# Designing a nanobody against an SMP-30/gluconolactonase/LRE family protein

The target is an SMP-30/gluconolactonase/LRE family protein from Enterobacterales.

Target sequence: ANQLGEGPCWHGPEQALYWVDALAPAVHRLDAAGNHDHWVMPEIIGSFVFRRGGGLVGALKTGFATIDLADGAVHTIV

Starting nanobody and first baseline, numbered sequentially: QVQLQESGGGLVQPGGSLRLSCAASGRTSGISFMSWFRQAPGKEREFVATALWPGGGTFYADSVQGRFTVSRDNAKNTVYLQMNSLKPEDTAVYYCAIGLVIRPGPTEQYWGQGTQVTVSS

Predicted complex (target, then binder):
Amino acid sequence: ANQLGEGPCWHGPEQALYWVDALAPAVHRLDAAGNHDHWVMPEIIGSFVFRRGGGLVGALKTGFATIDLADGAVHTIV
Amino acid sequence: QVQLQESGGGLVQPGGSLRLSCAASGRTSGISFMSWFRQAPGKEREFVATALWPGGGTFYADSVQGRFTVSRDNAKNTVYLQMNSLKPEDTAVYYCAIGLVIRPGPTEQYWGQGTQVTVSS
């Protein structure tokens, strides 16, 4: 499974597939049961990695940010 | 409204091959992915493979990696699943699922009626 990619990345602990639609822009999740979710991003997102404690770190146009998947909250990091 | 039509299932011996198709019709603008899931008797539905739409990556469950190939025909709004080296454990009803992003908010998702694949000697 890809841990950082422009295409789909599997999150093993969650058993779910994630990908980005850079132009929407949005993060998508499809779990193993077939439930599909997405979160609109505030700007273009090119890639992401999974955080150990949950959520993502995304590479947004203006920099890196944490993405909280419970509510879609995006917080800039240095 | 989207309608999905799966085809290509059947009975095959272990080691054999089948090719499944799933064609989407109706209101198909905004397709984000088309995926295959399967459900064996007495088991929960499980992910098999996905193709991002209209282009982008593909991804496979570990249990089918290297044996199954998902592909797409954008002009026909059709996804295929080539299944090689089939095993009895692949026996299941295979479902096509499609996700669409047509407007802000929740995505729309539709499921086919399923096609039976039986791998038995």

All structures and binding effects here come from computation rather than measurement.

## Design 1

Does F33L weaken or strengthen the binder's predicted grip on the target?

Result: It weakens it greatly. In the baseline, F33 of the binder's CDR1 loop lies against target W19, L30 and H36. The leucine variant cannot be placed reliably, which suggests that this patch prefers a flat ring.

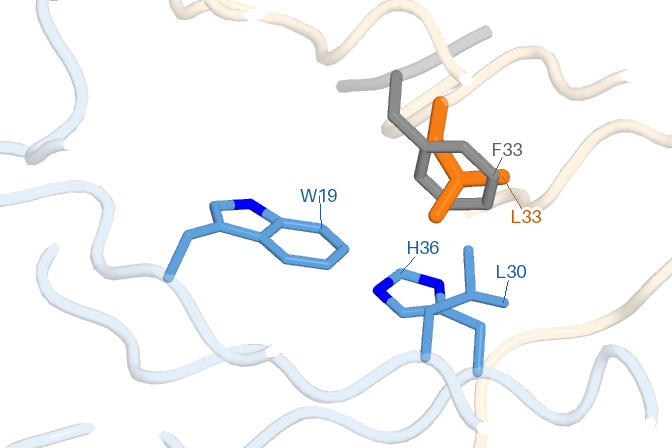
F33L beside target W19, L30 and H36, with the old side chain gray, the new one orange and target residues blue. In every panel, a dashed line is a polar contact in that particular model; some don't hold up in repeat predictions, and the text doesn't count them.

## Design 2

How does F33H change predicted affinity?

Result: It probably raises it, and F33H joins the baseline. Histidine keeps a flat ring against target W19, L30 and H36 while adding polarity. Elsewhere, binder T107 trades packing for a hydrogen bond with target H38, and binder L52 and P54 reach target G5 and A1, so the benefit may be partly indirect.

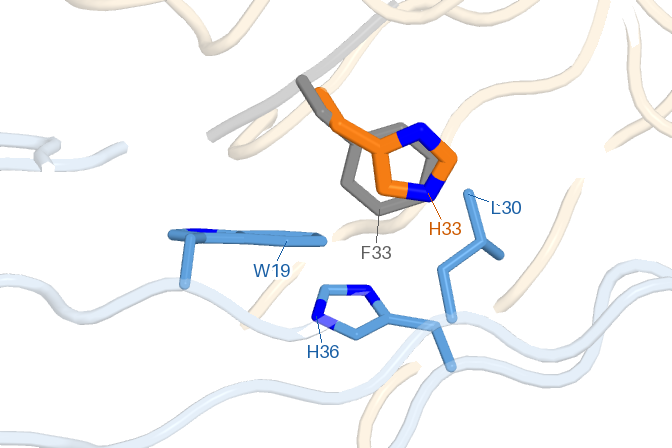
F33H with target W19, L30 and H36.

## Design 3

If built, would the R103S variant beat the baseline?

Result: Probably not; they are predicted to be even. Neither side chain at this CDR3 position touches the target consistently. Binder Q109 gains a hydrogen bond to the backbone of target H36, without evident benefit.

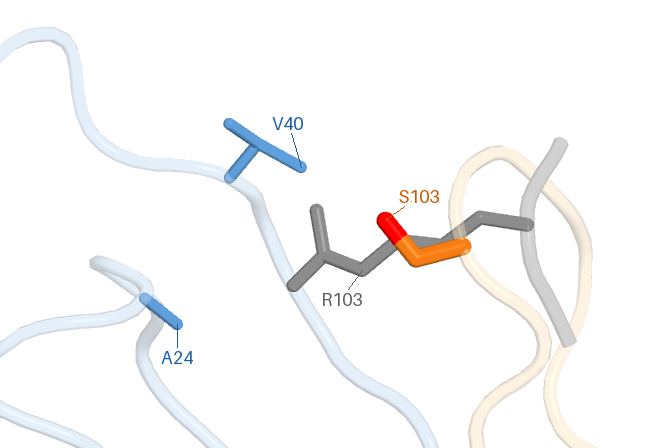
R103S with target A24 and V40.

## Design 4

If the binder carried S32T, W53T, T107Q and Q109L, would binding get stronger?

Result: No, it is predicted to weaken sharply. In the baseline, the backbones of binder S32 and W53 hydrogen-bond to target N2, while binder T107 and Q109 bond to target H38 and G34. The variant has no dependable modelled arrangement, and no mutation can be blamed alone.

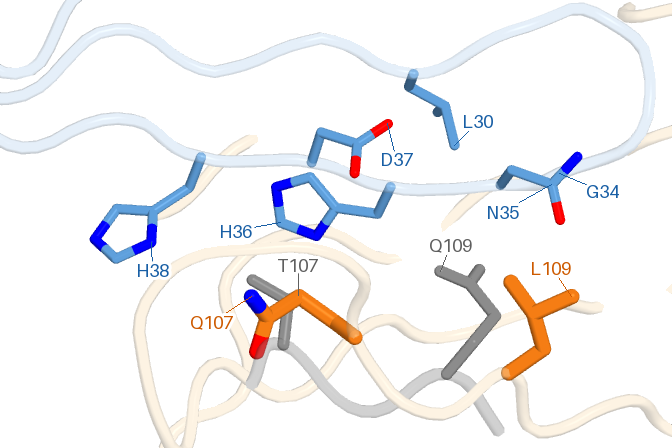
T107Q and Q109L with target L30 and G34 through H38.

## Design 5

Is the G56Y variant expected to bind worse?

Result: Yes, far worse. This CDR2 glycine only grazes target G5, whereas tyrosine rests against target L4, V20 and D21 and hydrogen-bonds to D21 and the A22 backbone. However, binder G30, S32 and F47 lose contacts with target A1, N2 and W10. The bulky ring may shift how the binder sits.

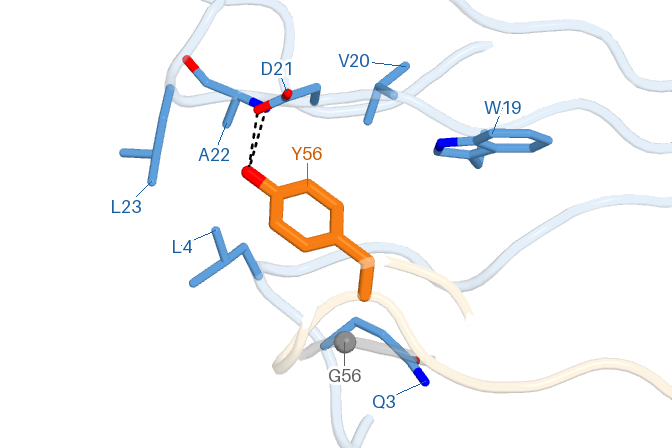
G56Y with target L4, V20, D21 and A22.

## Design 6

Do P54A, G55V, F59P and T107I together weaken or strengthen the predicted grip?

Result: They weaken it. Binder V55 gains contact with target W19, but A54 gives up target A1 and I107 cannot hydrogen-bond to target H38. Binder P59 keeps target P8 and L17 while losing W10. The missing aromatic ring may matter, though its effect is not isolated.

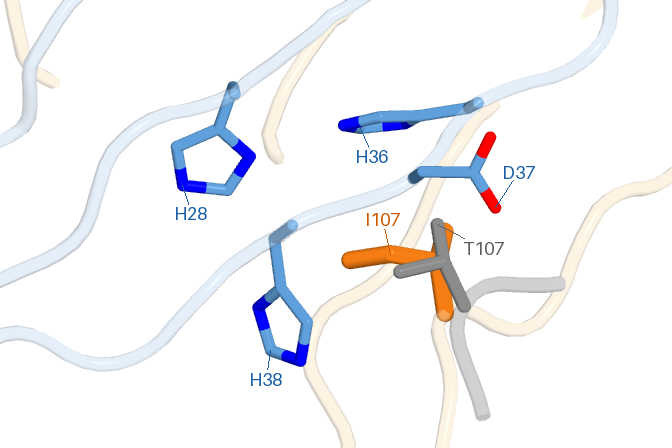
T107I with target H28, H36, D37 and H38.

## Design 7

How do I31W, S32H, S35F and T107N change predicted affinity?

Result: They probably lower it greatly. In the baseline, binder I31 and S32 hold target A1 and N2 through backbone bonds, and binder S35 skims target L30. Enlarging all three might crowd CDR1, but the variant yields no trustworthy structure, and T107N may also contribute.

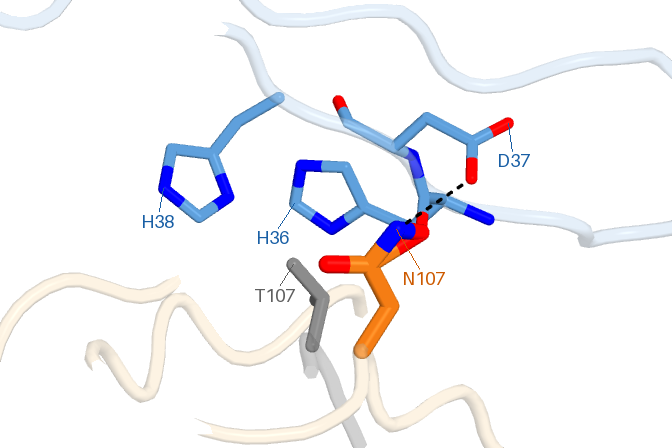
T107N with target H36, D37 and H38.

## Design 8

If the binder carried L52M, would it bind more strongly?

Result: No, predicted binding weakens instead. The CDR2 leucine meets target G5 and W19; methionine keeps both and adds E6 and P8. These contacts do not explain the decline, though holding a more flexible side chain still may carry a cost.

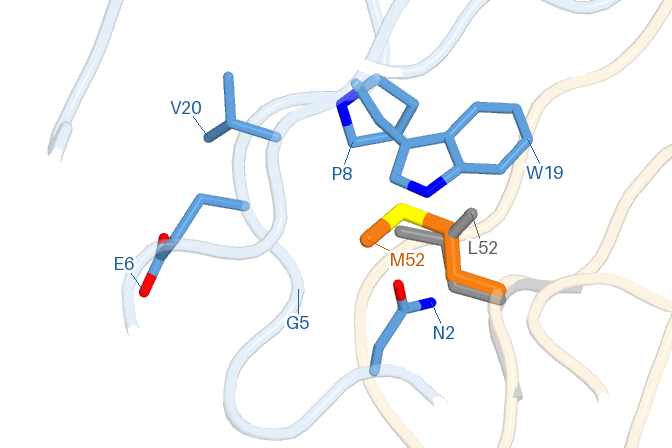
L52M with target G5, E6, P8 and W19.

## Design 9

With G30P, S32D, S35P and F59L, would binding get stronger?

Result: No, it is predicted to become much weaker, and no reliable complex emerges. Prolines may distort CDR1, where binder G30 and S32 bond to target A1 and N2 in the baseline. Leucine may also cover target P8, W10 and L17 less well than binder F59. These effects cannot be separated.

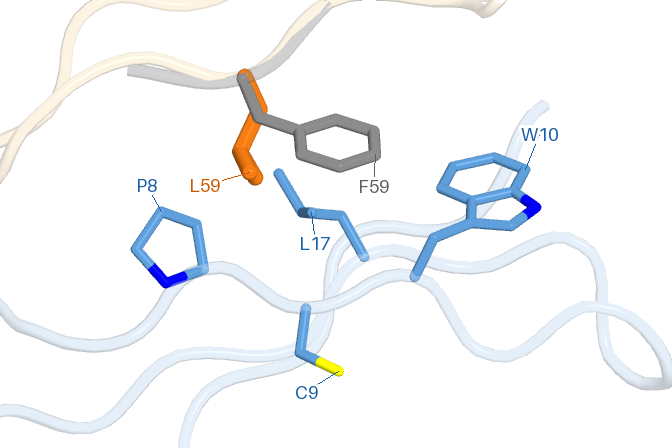
F59L laid onto the earlier design's pose, with target P8, C9, W10 and L17.

## Design 10

Is the S32A variant predicted to bind worse?

Result: No, about equally. The hydrogen bond to target N2 comes from the binder's backbone, and alanine preserves it. The serine hydroxyl appears dispensable, and the baseline stays as it is.

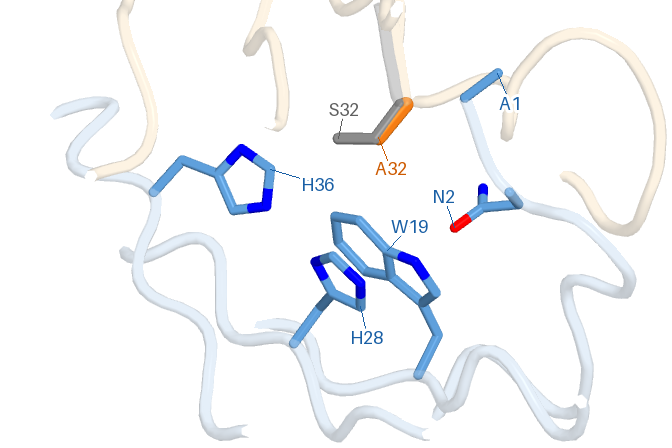
S32A with target A1, N2, W19, H28 and H36.

## Design 11

Does G57T loosen or tighten the modelled grip?

Result: It loosens it. This CDR2 glycine brushes target G5 and P8, and threonine settles more firmly against P8. Meanwhile, binder G30 and S32 lose their bonds to target A1 and N2, and binder T50 leaves target L17. The loop may need glycine's small size or flexibility.

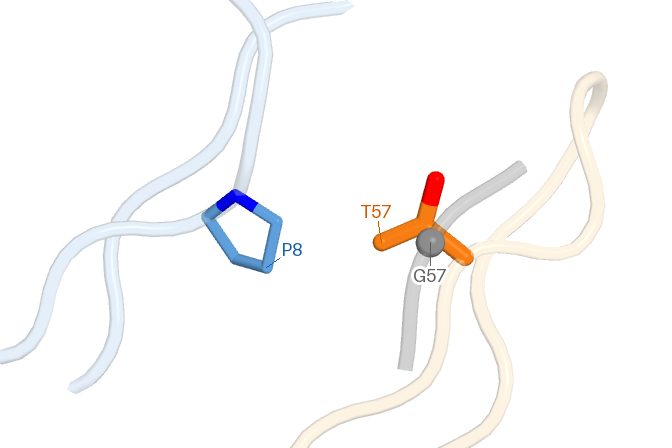
G57T with target P8.

## Design 12

How do S32A, R103S, T107P and Q109T change predicted affinity?

Result: They probably leave it unchanged, and none is kept. Binder P107 lies along target H36, D37 and H38 without threonine's hydrogen bond, and binder T109 lacks glutamine's bond to target G34. The added packing may offset these losses, or the bonds may contribute little.

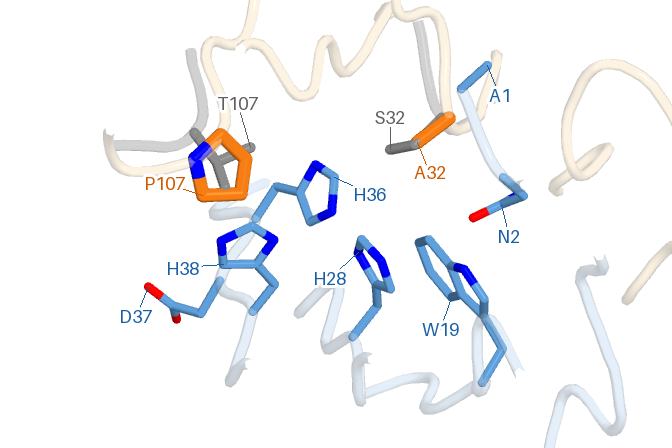
S32A and T107P with target N2, W19, H36, D37 and H38.

## Design 13

Would the R103T variant outperform the baseline?

Result: Probably not; their computed binding is about level. Like arginine, threonine makes no lasting target contact. Binder Q109 loses its hydrogen bond to the backbone of target G34, suggesting that this bond is expendable.

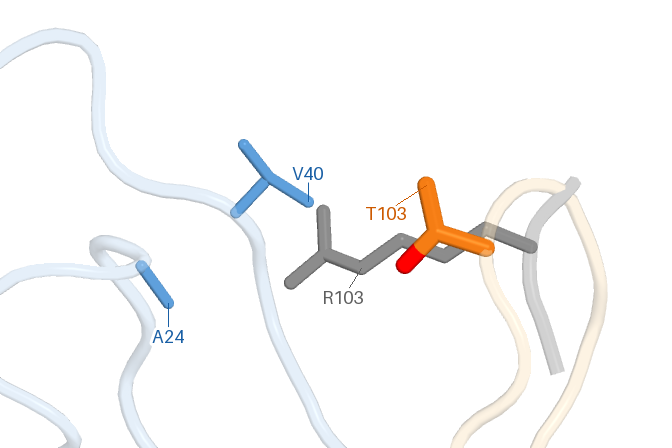
R103T with target A24 and V40.

## Design 14

If the binder carried L52F, would binding strengthen?

Result: No, it is predicted to fall steeply. Phenylalanine keeps target W19 and exchanges G5 for P8 and L17. Binder T50 loses target L17, and binder G30 and S32 lose their bonds to target A1 and N2. The ring may be too bulky here.

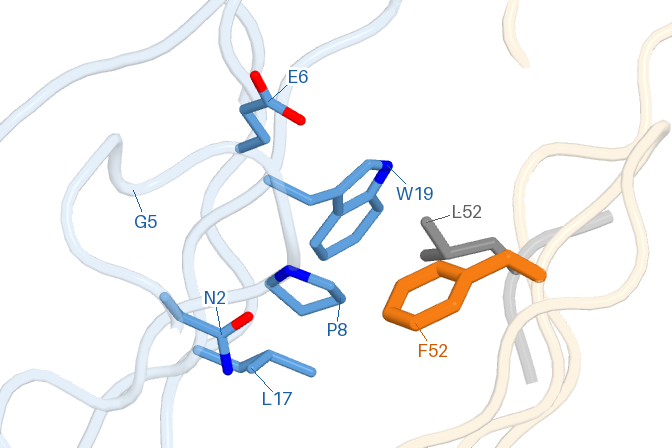
L52F with target G5, P8, L17 and W19.

## Design 15

Is the S32G variant expected to bind worse?

Result: No, about equally. Even without a side chain, this position keeps its backbone bond to target N2. Binder P54 and Q109 lose contacts with target A1 and G34 at no apparent cost.

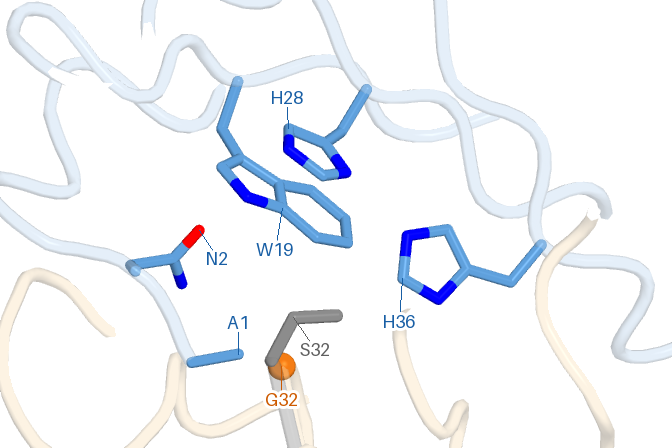
S32G with target A1, N2, W19, H28 and H36.

## Design 16

Do S32A, L52I, T107S and Q109T weaken or strengthen the predicted grip?

Result: They strengthen it, and all four enter the baseline. Binder I52 keeps target W19 and swaps G5 for P8. Next to it, the backbone of binder W53 bonds to target W19, and binder P54 meets target D21. Binder S107 retains threonine's contacts, while A32 and T109 touch the target only lightly.

A reseated CDR2 may explain the gain, although no single mutation can take the credit. Binder G30, A32, F47 and T50 lose contacts with target A1, N2, W10 and L17, so those losses alone probably do not explain the earlier declines.

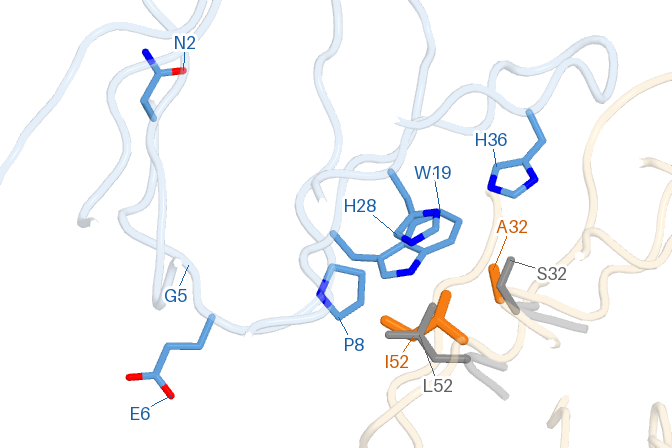
L52I and S32A with target N2, G5, P8, W19, H28 and H36.

## Design 17

How does S107H change predicted affinity?

Result: It probably lowers it. Histidine stays against target H36 and adds a backbone bond there, while binder T109 gains one to target G34. Serine's bond to target H38 disappears. Since design 12 tolerates that loss, histidine's bulk may be the better explanation.

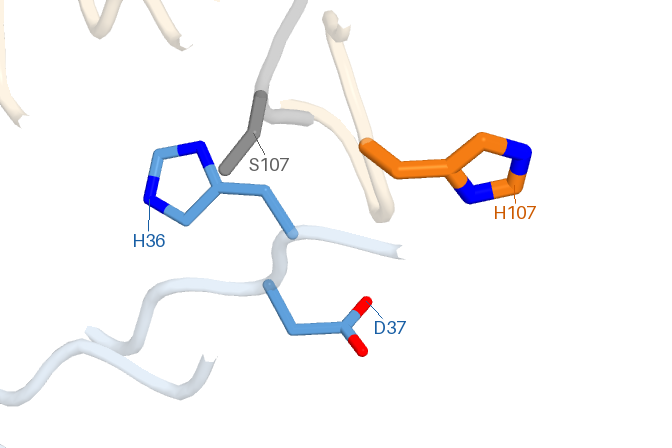
S107H with target H36 and D37, the old binder laid onto the new pose.

## What this target wants

The best is design 16, carrying S32A, F33H, L52I, T107S and Q109T. It is predicted to bind far better than the starting nanobody, with moderate confidence in its modelled interface.

Final sequence: QVQLQESGGGLVQPGGSLRLSCAASGRTSGIAHMSWFRQAPGKEREFVATAIWPGGGTFYADSVQGRFTVSRDNAKNTVYLQMNSLKPEDTAVYYCAIGLVIRPGPSETYWGQGTQVTVSS

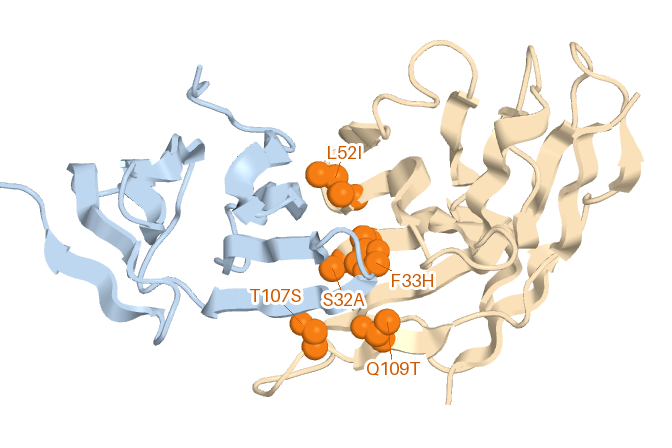
The final complex, with the target pale blue, the binder pale orange and side chains that differ from the start as orange spheres.

The predictions favor a flat ring at binder position 33, preferably histidine, against target W19, L30 and H36. At binder position 52 they favor a branched aliphatic side chain beside target W19. Binder F59 covers target W10 and L17, while the untested framework residues F37, R45, F47 and W111 engage the target between L30 and G34.

A compact residue appears to suit binder position 107, facing target H36 and H38. Binder position 32 accepts serine, alanine or glycine, and position 103 seems to matter little.

The predictions argue against leucine at binder position 33, methionine or phenylalanine at 52, histidine at 107 and enlarging the glycines at 56 and 57, even when the new side chain touches more of the target.